Biochemist: The target is a DUF2187 domain-containing protein from Bacillales.

Target sequence: MSSYQDFLREKQRIDEYVKNGYKITAVVGTLDGDSVELEKENTGEKQSILLRNADARKYITTLLIKRQLQKQ

Starting nanobody: DVQLVESGGGLVQAGGSLRLSCAASGFTLDGHIMYWGRQAPGKGREWVSGINLSVGATAYASSVKGRFTISRDNAKNTLYLQMNNLKPEDTALYYCAKDKGYRVDSSFYWGQGTQVTVSS

Structural biologist: All structures and binding outcomes here are computed predictions, not measurements.

Biochemist: Numbering each chain sequentially, the first round is N52->L in the binder's CDR2. How does it fare?

Structural biologist: It comes out behind the starting design in the prediction. Asparagine rests against T61 on a target helix, while the leucine variant cannot be placed reliably. A small polar side chain may suit that threonine better than a bulkier, greasy one.

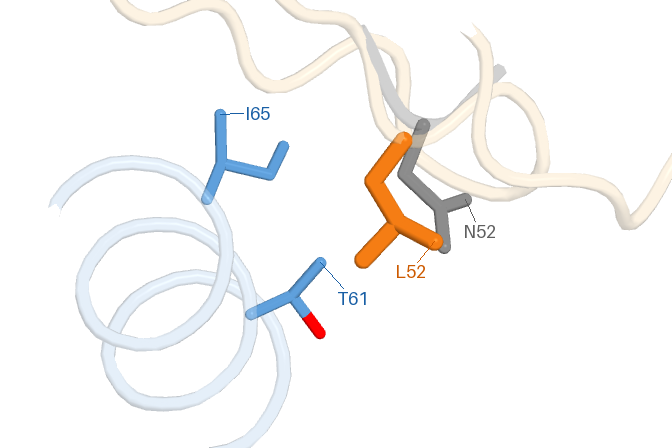
N52->L overlaid on the earlier pose, with the old side chain gray, the new one orange, and target T61 and I65 blue. The close-ups each come from a single predicted structure, whose polar contacts are dashed; the text follows the consensus of the predictions, so the two can differ.

Biochemist: What about R103->K, in CDR3?

Structural biologist: The model rates it about level, so arginine stays. Both side chains lie against target A26, but lysine lacks arginine's salt bridge to target E37. That particular bridge seems dispensable, at least with a long, positive side chain still in place.

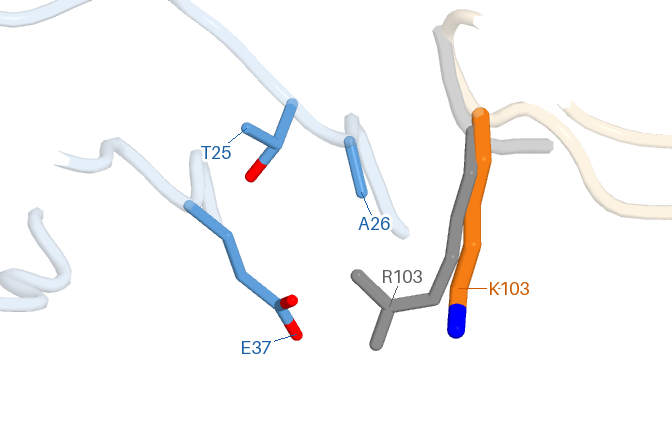
R103->K beside target T25, A26 and E37.

Biochemist: And L53->D, in CDR2?

Structural biologist: It outperforms the start in silico and becomes the template, the design that further swaps build on. Neither residue keeps a consistent contact with the target, but the interface shifts elsewhere. Binder I33, V55 and Y102 gain contacts with target T61, R57 and V28, respectively. Meanwhile, binder R103 loosens from target A26 and loses the E37 bridge, and binder D105 loses its backbone hydrogen bond to target Q68. Trading a hydrophobic side chain for a charged one may help the loop settle differently, though the contacts offer no direct explanation.

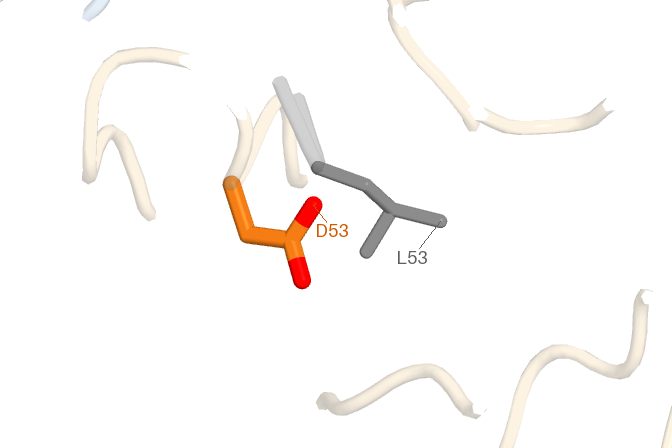
L53->D, with no target residue near enough to draw.

Biochemist: With D53 carried forward, what does R103->Y do?

Structural biologist: It scores below the template. Here arginine only grazes target T25 and A26, whereas tyrosine settles against target V27 and L64. However, binder V104 loses its backbone hydrogen bond with target T25, and binder Y35 and A57 lose contact with target L69 and T62, respectively. Accommodating the ring seems to disturb more than it adds.

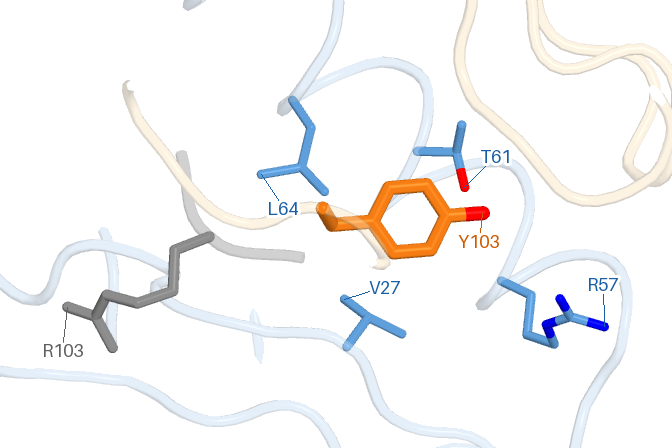
R103->Y with target V27, R57, T61 and L64, the old binder overlaid on the new pose.

Biochemist: How about R103->S?

Structural biologist: That variant is far less likely to bind, by the model. Arginine's light touch on target T25 and A26 gives way to an uncertain binding arrangement. Such faint contacts don't explain so large a drop, but serine lacks both reach and positive charge, and either could matter.

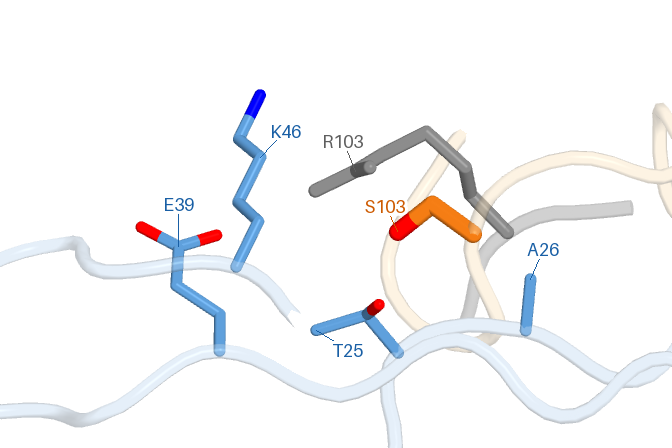
R103->S near target T25, A26, E39 and K46.

Biochemist: What happens with T58->I, in CDR2?

Structural biologist: The prediction is essentially unchanged, and the template keeps threonine. Either residue just brushes target T62, so the extra hydrophobic surface has little to cover. Binder R103 regains its salt bridge to target E37, without evident benefit.

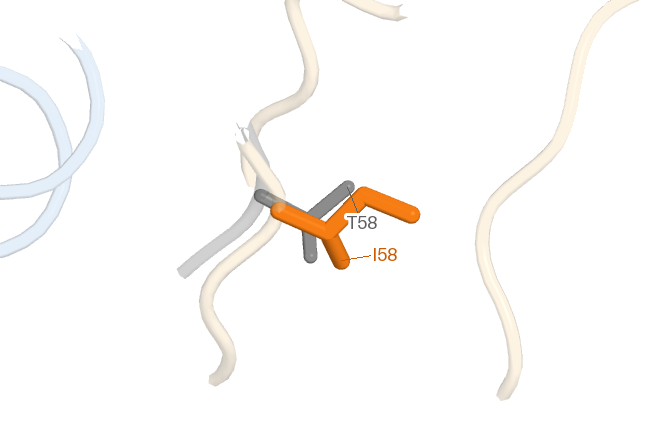
T58->I, with no target residue close enough to show.

Biochemist: And Y35->V, in CDR1?

Structural biologist: It underperforms by a wide margin in silico. The tyrosine lies against Q68 and L69 on the target helix, and with valine the model finds no convincing fit. A short, branched side chain probably cannot fill the space that the aromatic ring spans.

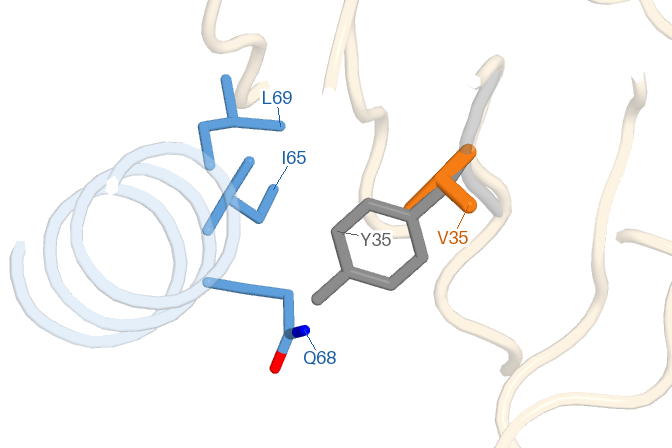
Y35->V overlaid on the earlier pose, beside target I65, Q68 and L69.

Biochemist: How does V104->I, in CDR3, compare?

Structural biologist: It scores about even with the template and isn't kept. Valine touches target T25 and L64, and its backbone hydrogen-bonds to that of T25, in a strand. Isoleucine preserves all this and also reaches target I24, while binder R103 recovers its contacts with target A26 and E37. Both side chains are beta-branched and suit an extended backbone, which may matter more than the added contacts.

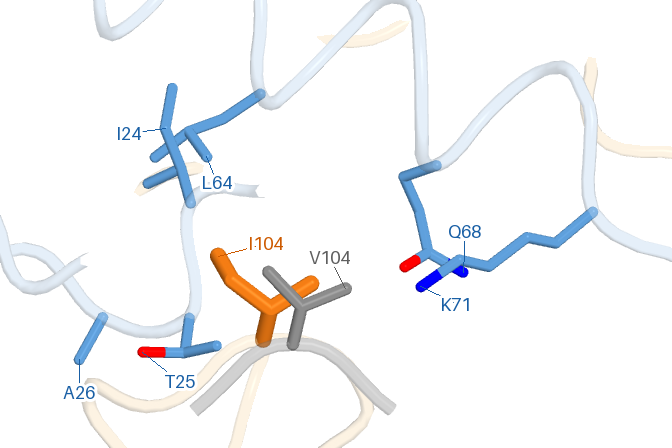
V104->I among target I24, T25, A26, L64, Q68 and K71.

Biochemist: What comes of I51->V, in CDR2?

Structural biologist: It roughly ties in the prediction, so isoleucine remains. Both residues only skim target I65, suggesting that one carbon fewer matters little here. Binder Y102 loses contact with target V28, and binder D105 loses its salt bridge to target K71, at no clear cost.

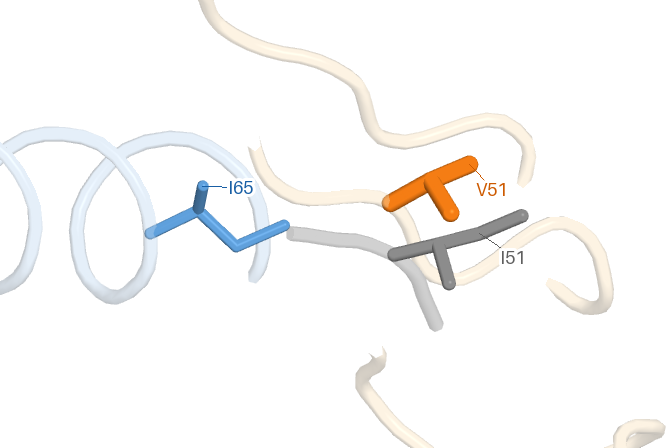
I51->V next to target I65.

Biochemist: Back in CDR3, what about R103->N?

Structural biologist: It comes out far behind in the prediction. Arginine's glancing contacts with target T25 and A26 have no trustworthy counterpart, because the variant's placement is uncertain. A short, neutral amide can form hydrogen bonds, but that apparently doesn't replace what arginine supplies.

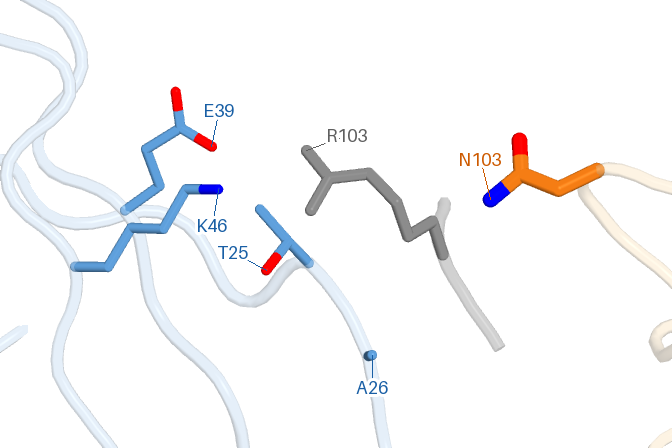
R103->N overlaid on the earlier pose, near target T25, A26, E39 and K46.

Biochemist: And the longer amide, R103->Q?

Structural biologist: It scores far below the template. Where arginine sits lightly against the target strand, glutamine leaves the model unsure how the proteins meet. Since lysine holds level in the starting design and every neutral replacement falls back, I infer that a long, positive side chain is preferred. Tyrosine's new packing may partly cushion its loss.

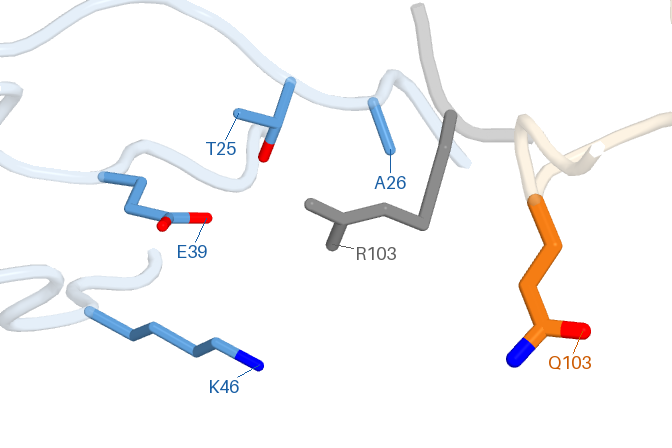
R103->Q overlaid on the earlier pose, with target T25, A26, E39 and K46.

Biochemist: What does F108->W do, further along CDR3?

Structural biologist: It makes binding less likely, by the model. Phenylalanine leans on target Q68, but the tryptophan variant has no dependable pose to inspect. The larger double ring may simply fit that spot poorly.

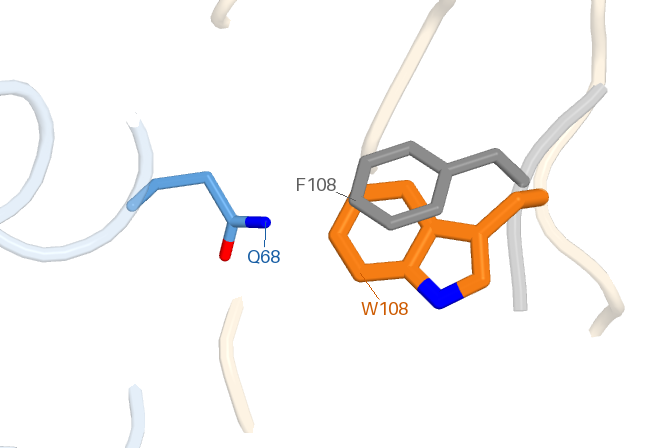
F108->W overlaid on the earlier pose, beside target Q68.

Biochemist: How does the round with D99->R, also in CDR3, go?

Structural biologist: It comes out far ahead in the prediction, and the template now carries both D53 and R99. Aspartate has no lasting contact with the target, whereas arginine reaches target Q68 and hydrogen-bonds to it. This puts a positive charge near target K71, also positive, and binder D105 loses its salt bridge to that lysine. Engaging Q68, perhaps along with removing an unpaired acid, seems to outweigh those costs.

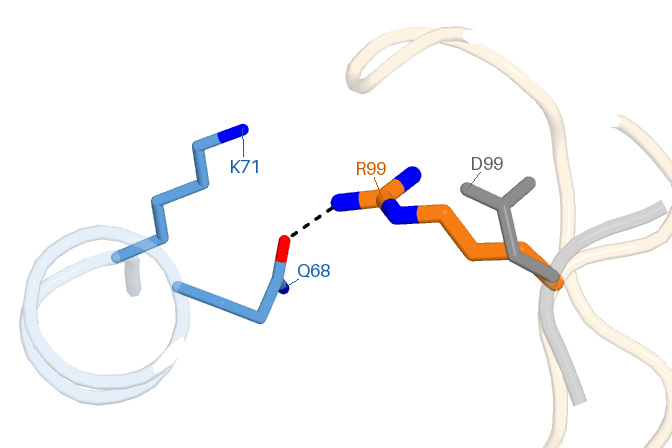
D99->R with target Q68 and K71.

Biochemist: On that template, what about F108->N?

Structural biologist: The swap underperforms in silico. Phenylalanine's contact with target Q68 disappears, and asparagine finds no stable partner on the target. Taken with the tryptophan result, this suggests that the position suits a ring of about phenylalanine's size.

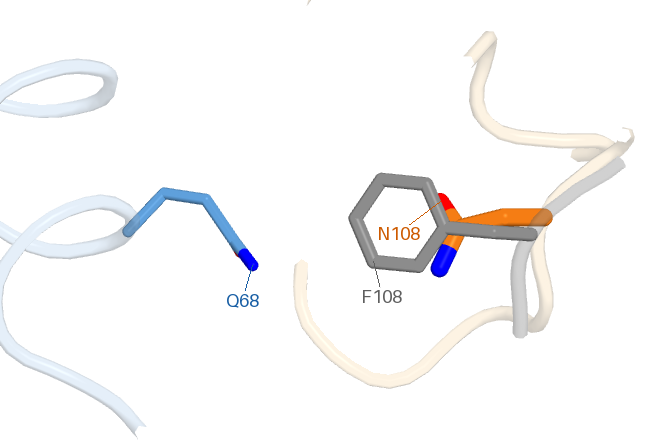
F108->N near target Q68.

Biochemist: And Y35->F, in CDR1?

Structural biologist: The model hardly separates the two, so tyrosine stays. Either ring lies across target I65, Q68 and L69. The hydroxyl therefore looks optional, while the large drop with valine points to the ring as the useful part.

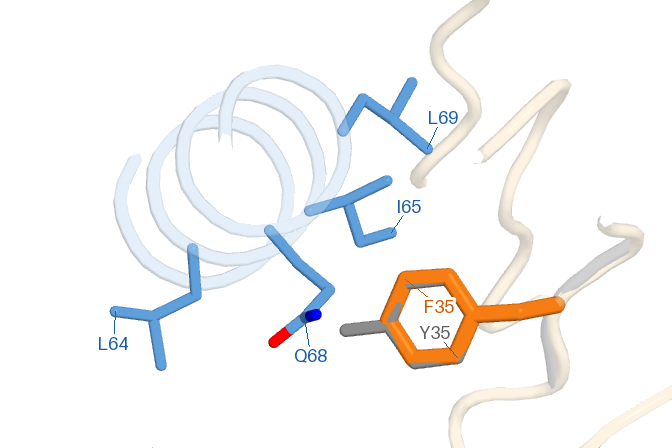
Y35->F alongside target L64, I65, Q68 and L69.

Biochemist: What happens with R99->Y?

Structural biologist: It scores below the template, which keeps arginine. Tyrosine also hydrogen-bonds to target Q68, and it removes the like charge beside target K71, but binder F108 loses its contact with Q68. The hydrogen bond alone is apparently not enough. Flexible arginine may provide it while leaving room for F108 in a way that a rigid ring cannot.

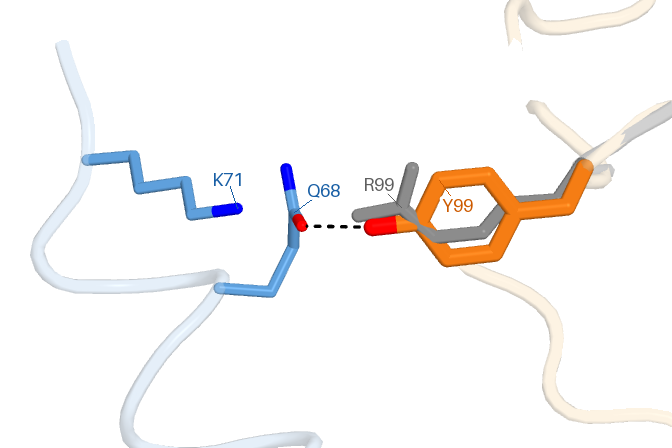
R99->Y with target Q68 and K71.

Biochemist: Which design ranks highest overall?

Structural biologist: The one with L53->D + D99->R. It far outperforms the start in silico, and its interface is predicted with confidence.

Its sequence: DVQLVESGGGLVQAGGSLRLSCAASGFTLDGHIMYWGRQAPGKGREWVSGINDSVGATAYASSVKGRFTISRDNAKNTLYLQMNNLKPEDTALYYCAKRKGYRVDSSFYWGQGTQVTVSS

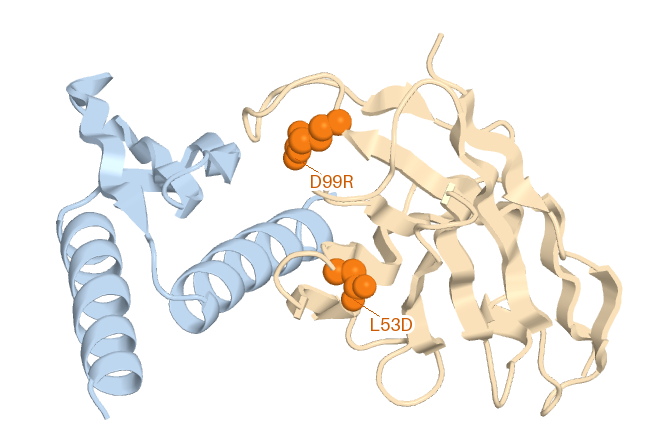
The whole complex, with the target pale blue, the binder pale orange, and the side chains from L53->D + D99->R as orange spheres.

Biochemist: So what does this target want from a binder?

Structural biologist: The predictions favor covering its helical surface from R57 to L69, especially around Q68. There the binder does best with an aromatic ring at 35, either tyrosine or phenylalanine, a phenylalanine at 108, and a hydrogen-bonding arginine at 99. Binder N52 meets target T61 and is preferred over leucine. Binder I33, W47, V55, A57 and A59 also line this surface, though no swap tests them.

Along the target's strand, the model favors valine or isoleucine at binder position 104, with a backbone hydrogen bond to target T25. Beside it, 103 suits a long, positive side chain, and in the top design that arginine forms a salt bridge with target E39. Away from direct contact, aspartate is favored over leucine at binder position 53, while the peripheral positions 51 and 58 tolerate the swaps tried.

The binder changes to avoid, by these predictions, are neutral residues at 103, shrinking 35 to valine, tryptophan or asparagine at 108, and aspartate or tyrosine at 99. A new contact is best judged together with what it costs the rest of the interface.